# Mutations in a minibinder against a toprim domain-containing protein

The target was a toprim domain-containing protein from Erysipelotrichales.

Target sequence: MKNNNSRTLHVFESTIDLLSYLTLEKRKDSIFHRDNYLSIDGATLIGKSITNSTLPVALDHFLNKNDIRTIKLHLDNDRAGKDTTKIIYHHLHEQYEIQDCSPKKYKDVNEQLVKTDVKNHQIRIQ

Starting binder sequence: QHHFSFVFNPNNEDERKFIEAIVDFHEAAAKLKLLRRRKREENDEELEERIEEQKRLLKERFKEAEEQVSKNPSDGNEAAFALVEKLLRKILRQ

All structures and binding effects described here were computed, not measured.

## V7E and N9T

Binder Val7, on strand 1, packed against target Phe62, while Asn9, in the following loop, had no stable contact. Introduced together, V7E and N9T boosted predicted binding, and this mutant became the incumbent, the best design so far. Glu7 kept the Phe62 contact and formed a salt bridge with target Lys65, while Thr9 packed against target Asn36 and Phe62. Either mutation could have contributed.

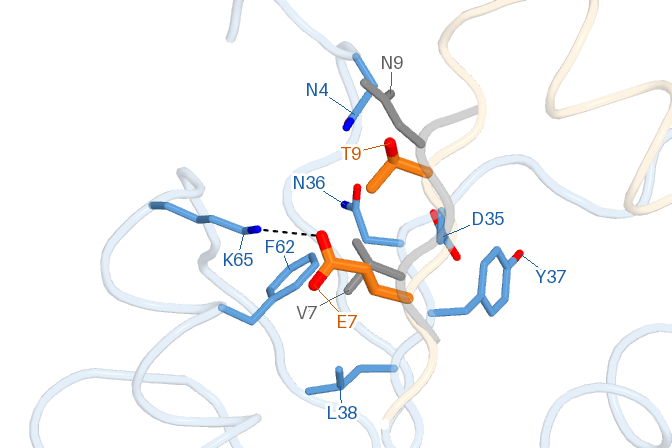
V7E and N9T near target Asn36, Phe62 and Lys65, with old side chains in gray, new ones in orange and target residues in blue. Here and below, any dashes link polar atoms that lie close in one sampled model; the text counts only contacts that most of the models share.

## L83Y

Binder Leu83, on helix 3, rested against target Thr15 and Ile16. The L83Y mutant was predicted to lose much affinity and was discarded. Tyr83 touched Ile16 and Leu19 instead, and binder His26 lost its contacts with target Ile16 and Ser20. The larger ring probably fitted poorly in a space suited to leucine.

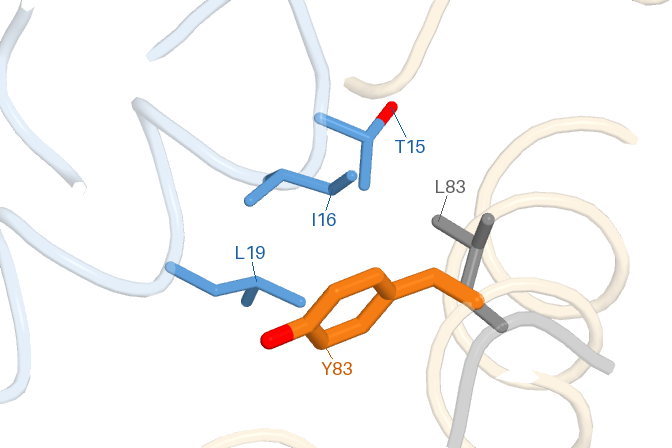
L83Y with target Thr15, Ile16 and Leu19.

## E42A

Binder Glu42, on helix 1, had no persistent contact with the target. The binder bearing E42A performed much like the incumbent in the predictions and did not replace it. Ala42 made no stable contact either, suggesting that this side chain mattered little to the interface.

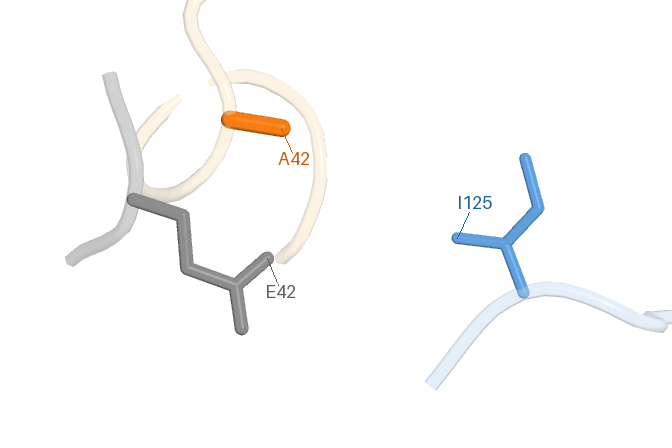
E42A with target Ile125.

## P10R and L34K

Binder Pro10, in a loop, packed against target Asn4, His33, Arg34 and Asp35, and Leu34, on helix 1, touched target Asp117. With P10R and L34K, the modelled association deteriorated, and neither was kept. Lys34 formed a salt bridge with Asp117, but Arg10 found no stable partner. The binder also lost backbone hydrogen bonds to target Ser39 and Asp41 and the bridge to Lys65. Removing the rigid proline may have loosened the adjacent strand, although neither mutation was tested alone.

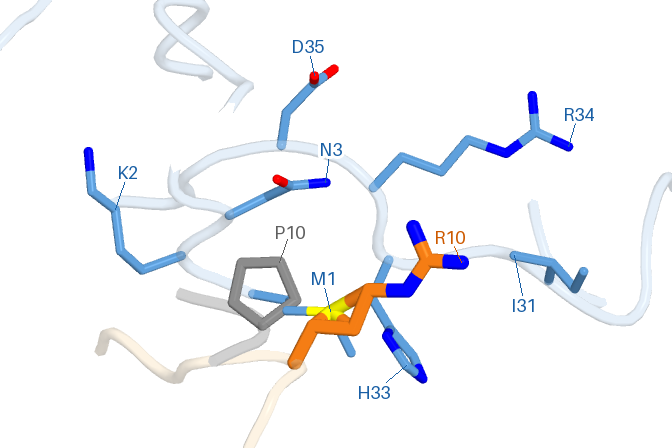
P10R near target His33, Arg34 and Asp35.

## E7Q and E27P

Binder Glu7 touched target Phe62 and paired with Lys65, while Glu27, on helix 1, touched target Thr23 and paired with Arg27. The predicted interface with E7Q and E27P was far poorer than the incumbent's, and the pair was dropped. The mutant could not be placed reliably on the target. Both mutations removed a charge used in a salt bridge, and proline could also have distorted the helix, but their effects were not separable.

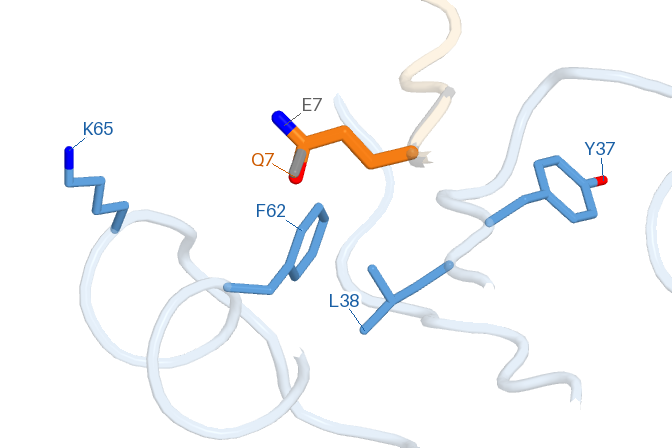
E7Q near target Tyr37, Leu38, Phe62 and Lys65.

## T9H

Binder Thr9 lay in a loop against target Asn36 and Phe62. Predicted binding after T9H was weaker, so threonine stayed. His9 retained Phe62 but lost Asn36. The compact threonine apparently fitted between these residues better than an imidazole ring.

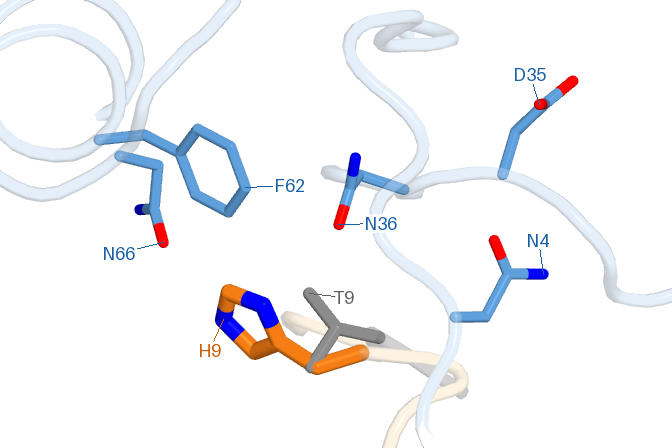
T9H near target Asn36, Phe62 and Asn66.

## L83N

Binder Leu83 provided helix 3 with its contacts to target Thr15 and Ile16. Swapped into the incumbent, L83N severely impaired predicted binding and was set aside. Asn83 only grazed Ile16, and binder His26 again lost its contacts with target Ser20. Together with L83Y, this suggested a need for a medium-sized aliphatic side chain, which neither a polar amide nor a large ring could replace.

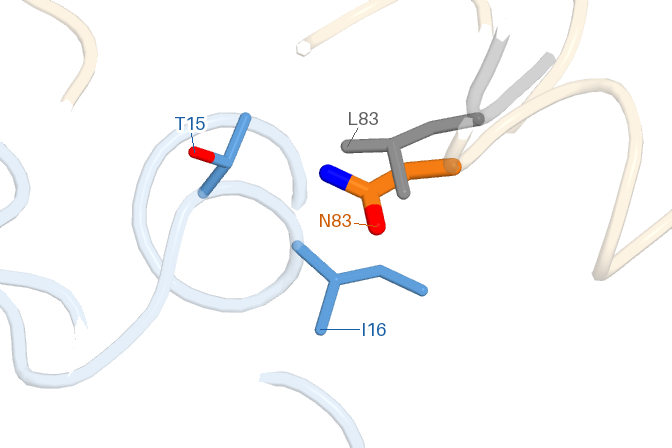
L83N with target Thr15 and Ile16.

## V23N

Binder Val23, on helix 1, sat among target Leu22, Thr23, Lys26 and Phe32. The V23N mutant was expected to suffer a large loss of affinity and was not retained. No reliable bound arrangement emerged. Asparagine is close to valine in size, so the likely cost was burying a polar amide against largely nonpolar surfaces.

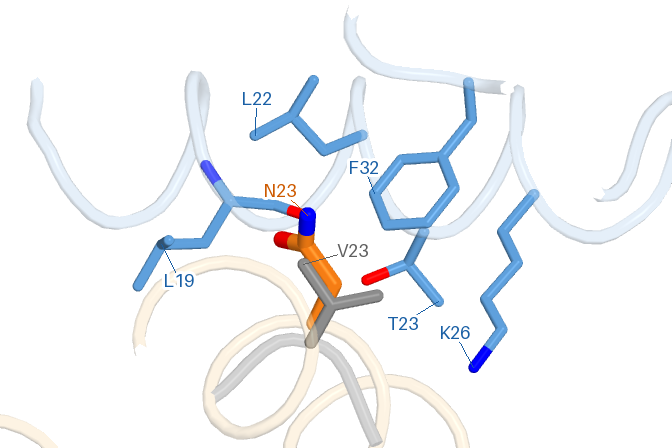
V23N, overlaid on the incumbent's pose, with target Leu19, Leu22, Thr23, Lys26 and Phe32.

## D24F and E42D

On helix 1, binder Asp24 formed a salt bridge with target Lys26, whereas Glu42 had no regular partner. The binder bearing D24F and E42D fell far below the incumbent in predicted binding and was discarded. Phe24 lay against Lys26 but could not pair with its charge, and Asp42 made no stable contact. Binder Lys33 and Leu83 also lost contacts with target Val114 and Ile16, respectively. Since position 42 had tolerated alanine, D24F was the likelier cause, though it was not isolated.

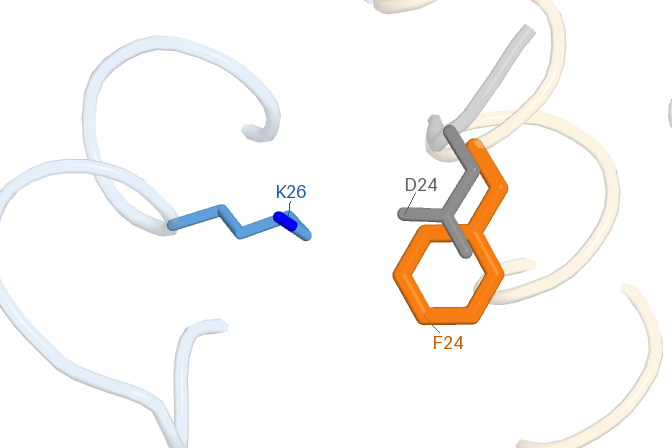
D24F with target Lys26.

## F6L

Binder Phe6, on strand 1, packed against target Thr15 and Leu18, and its backbone hydrogen-bonded to target Ser39. With F6L, the computed association appeared to worsen, so phenylalanine was kept. Leu6 preserved these contacts, but binder Ser5 lost its backbone hydrogen bond to target Asp41, and His26 lost packing against target Ile16 and Ser20. The smaller side chain may have filled the site less completely.

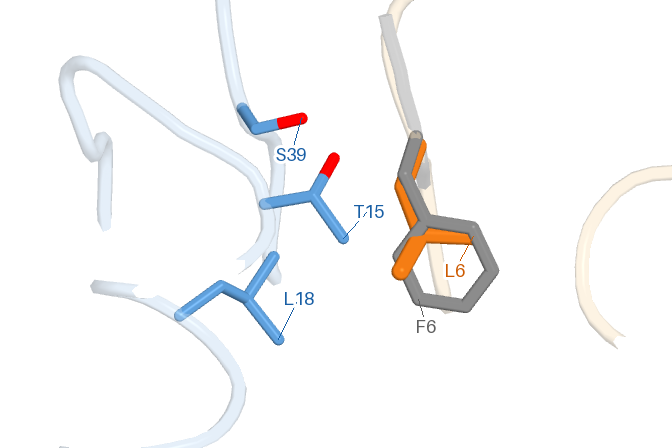
F6L with target Thr15, Leu18 and Ser39.

## F8E

Binder Phe8, on strand 1, packed against target His33 and Tyr37 and paired with the Tyr37 backbone. The modelled interface with F8E was worse than the incumbent's, and the mutation was dropped. The binder shifted, Glu8 merely brushed target Asn4, and the backbone pairing with both Tyr37 and Ser39 disappeared. The aromatic ring probably helped seat the binder strand against the target strand, a role that a carboxylate could not fill.

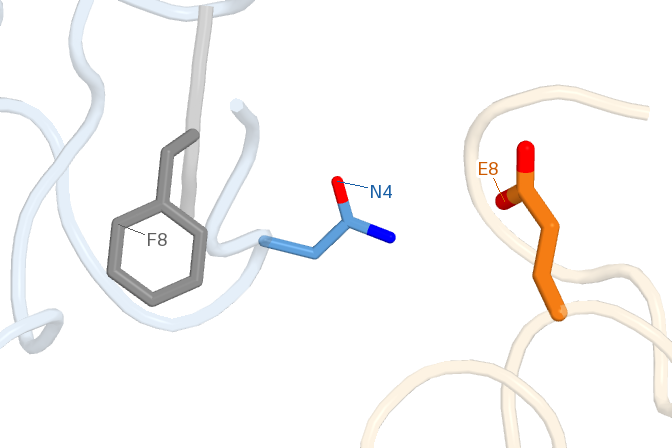
F8E near target Asn4, with the earlier binder overlaid on the new pose.

## F4I and S5L

In the loop before strand 1, binder Phe4 lightly touched target Thr15, Ser39 and Asp41, and Ser5 made a backbone hydrogen bond to Asp41. Predicted binding after F4I and S5L was weaker, and the incumbent stood. Ile4 only grazed Thr15, while Leu5 packed against target Ile40, Asp41 and Ala58 without the hydrogen bond. The added packing did not translate into a benefit, and the contacts did not reveal which mutation was responsible.

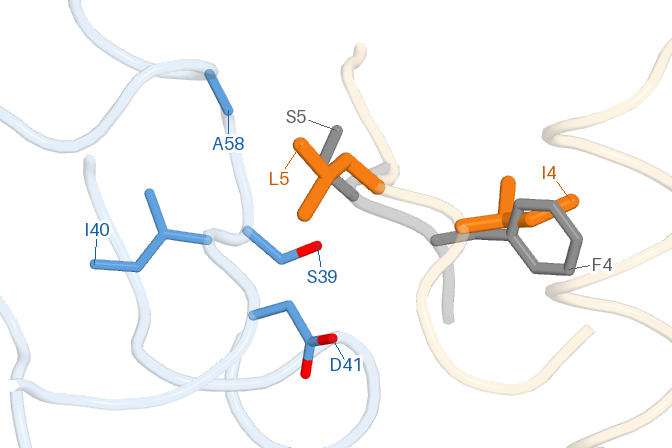
F4I and S5L near target Ser39, Ile40, Asp41 and Ala58.

## E20P

Binder Glu20, on helix 1, packed against target Phe32 and hydrogen-bonded to His33. Placed in the incumbent, E20P sharply reduced predicted binding and was not adopted. Pro20 still touched Phe32, but the hydrogen bond was gone, and binder Ile19 lost its packing on target Leu22. Proline lacks the backbone NH needed within a helix, so local distortion probably compounded the loss.

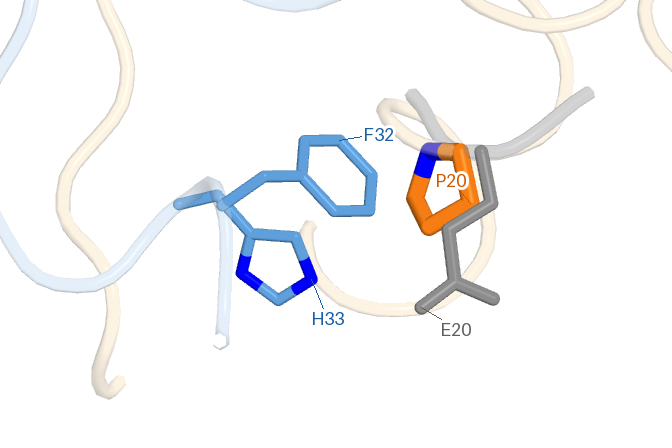
E20P with target Phe32 and His33.

## H26F

Binder His26, on helix 1, contacted target Ile16, Leu19, Ser20 and Leu113 and hydrogen-bonded to Ser20. The H26F mutant was predicted to gain affinity and became the new incumbent. Phe26 packed against Ile16, Leu19, Thr23 and Leu113, and binder Phe8 now reached target Leu22. The Ser20 hydrogen bond was lost, as was that from binder Ser5 to target Asp41. In these mostly aliphatic surroundings, a nonpolar ring was apparently worth more than the polar interactions.

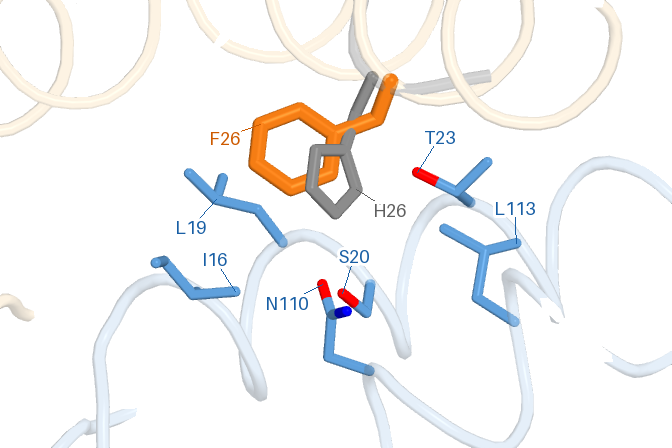
H26F with target Ile16, Leu19, Ser20, Thr23 and Leu113.

## R37Y

Binder Arg37, farther along helix 1, hydrogen-bonded to the backbone of target Val114. The binder bearing R37Y underperformed the incumbent in the predictions, so arginine remained. Tyr37 had no stable contact, although binder Phe4 and Leu34 gained contacts with target Asp41 and Ile123, respectively. Arginine's long, flexible side chain probably reached a backbone carbonyl that tyrosine could not.

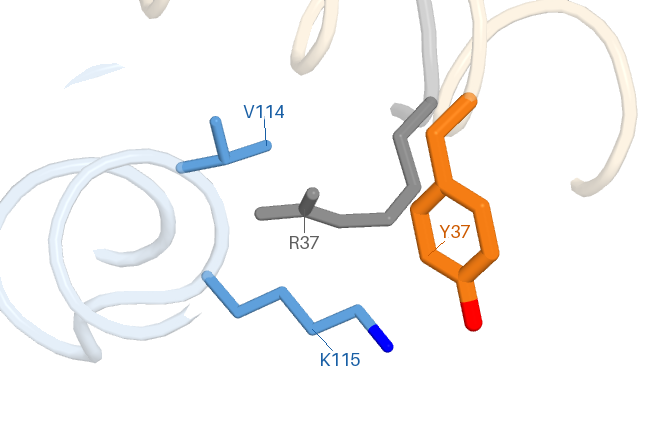
R37Y with target Val114 and Lys115.

## I19Y and R38I

On helix 1, binder Ile19 lightly touched target Leu19, Leu22 and Phe32, and Arg38 brushed target Gln122. With I19Y and R38I, the predicted association deteriorated greatly, and both were dropped. The position of the bound mutant was uncertain. Tyrosine may have been too large for the space beside the target leucines, but a contribution from R38I could not be excluded.

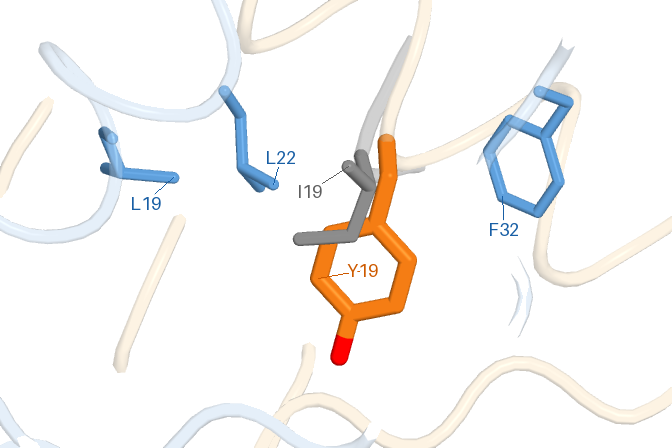
I19Y with target Leu19, Leu22 and Phe32.

## I22F

Binder Ile22, on helix 1, packed against target Leu19. The computed interface with I22F was poorer than the incumbent's, so isoleucine stayed. Phe22 also touched Leu19, and binder Asn11 reached target Asn4, but binder Pro10 and Leu83 lost their contacts with target His33 and Thr15, respectively. The extra bulk may have displaced the surrounding packing.

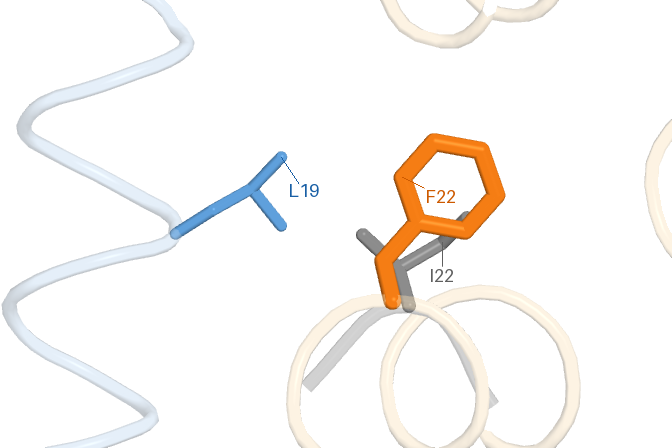
I22F with target Leu19.

## E27F and A80P

Binder Glu27 touched target Thr23 and formed a salt bridge with Arg27, while Ala80, on helix 3, had no lasting contact. Predicted binding after E27F and A80P was much weaker, and the mutant was discarded. Phe27 touched both target residues without the salt bridge, and Pro80 grazed target Leu19. Binder Thr9 exchanged its packing for a hydrogen bond to target Asn36, and Glu20 lost its bond to target His33. As in the mutant containing E27P, the lost charge could not be separated from the effect of a proline in a helix.

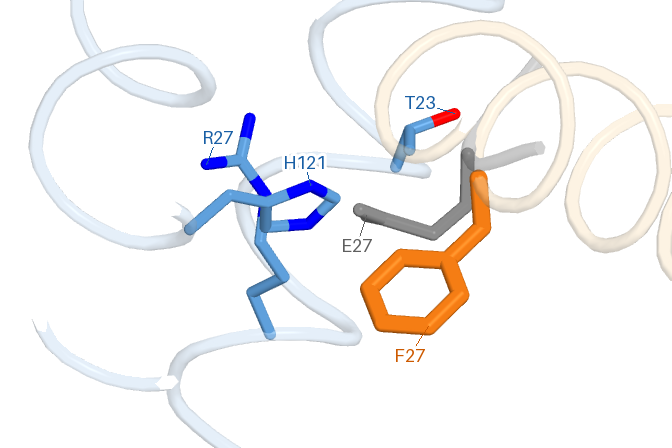
E27F with target Thr23, Arg27 and His121.

## R16V

Binder Arg16, early in helix 1, packed against target His33. Swapped into the incumbent, R16V improved predicted binding and was carried forward. Val16 kept the His33 contact, while binder Pro10 lost its contact with target Arg34. The contacts did not explain the gain, although a compact, uncharged side chain may be cheaper to bury here than arginine.

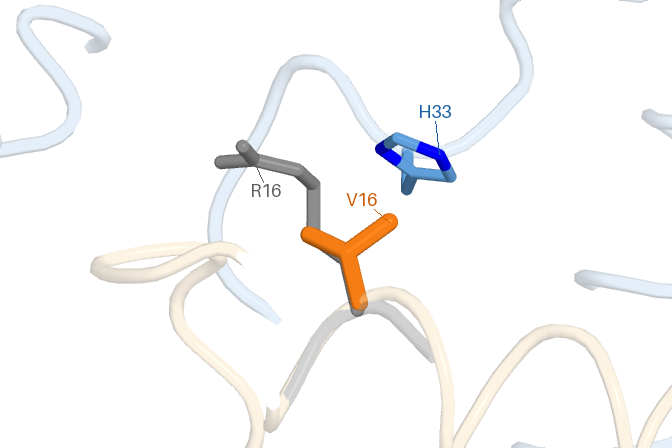
R16V with target His33.

## The resulting design

The best design carried V7E, N9T, R16V and H26F. Its interface was modelled with confidence, and its predicted binding was far better than that of the starting design.

Final binder sequence: QHHFSFEFTPNNEDEVKFIEAIVDFFEAAAKLKLLRRRKREENDEELEERIEEQKRLLKERFKEAEEQVSKNPSDGNEAAFALVEKLLRKILRQ

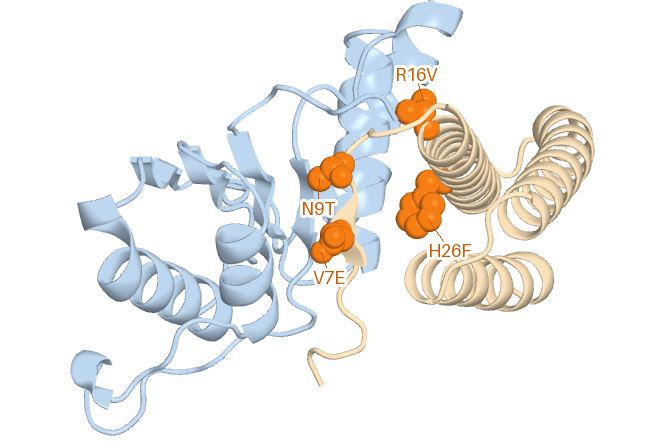
The final complex, with the target in pale blue, the binder in pale orange and side chains that differ from the start as orange spheres.

## What the target wants from a binder

The predictions favored a binder strand paired with the backbone of target Tyr37 and Ser39, supported by aromatic side chains at binder positions 6 and 8. Beside these, they favored an acid at position 7 facing target Lys65 and a compact threonine at 9, a combination introduced together. Valine was preferred to arginine at binder position 16, against target His33.

The target helix running from Thr15 to Arg27 was best matched by nonpolar side chains of suitable size: isoleucine at binder position 22, valine at 23, phenylalanine at 26 and leucine at 83. Around this core, the best design kept binder Glu20, Asp24 and Glu27 facing target His33, Lys26 and Arg27, respectively, although the evidence for each acid was confounded by proline or a second mutation. Arginine was favored over tyrosine at binder position 37, while position 42 tolerated alanine.

The predictions argued against polar replacements at binder positions 8, 23 and 83, large rings at 22 and 83, and proline within the helices. A new salt bridge or extra packing did not by itself ensure better predicted binding, particularly when contacts were lost elsewhere.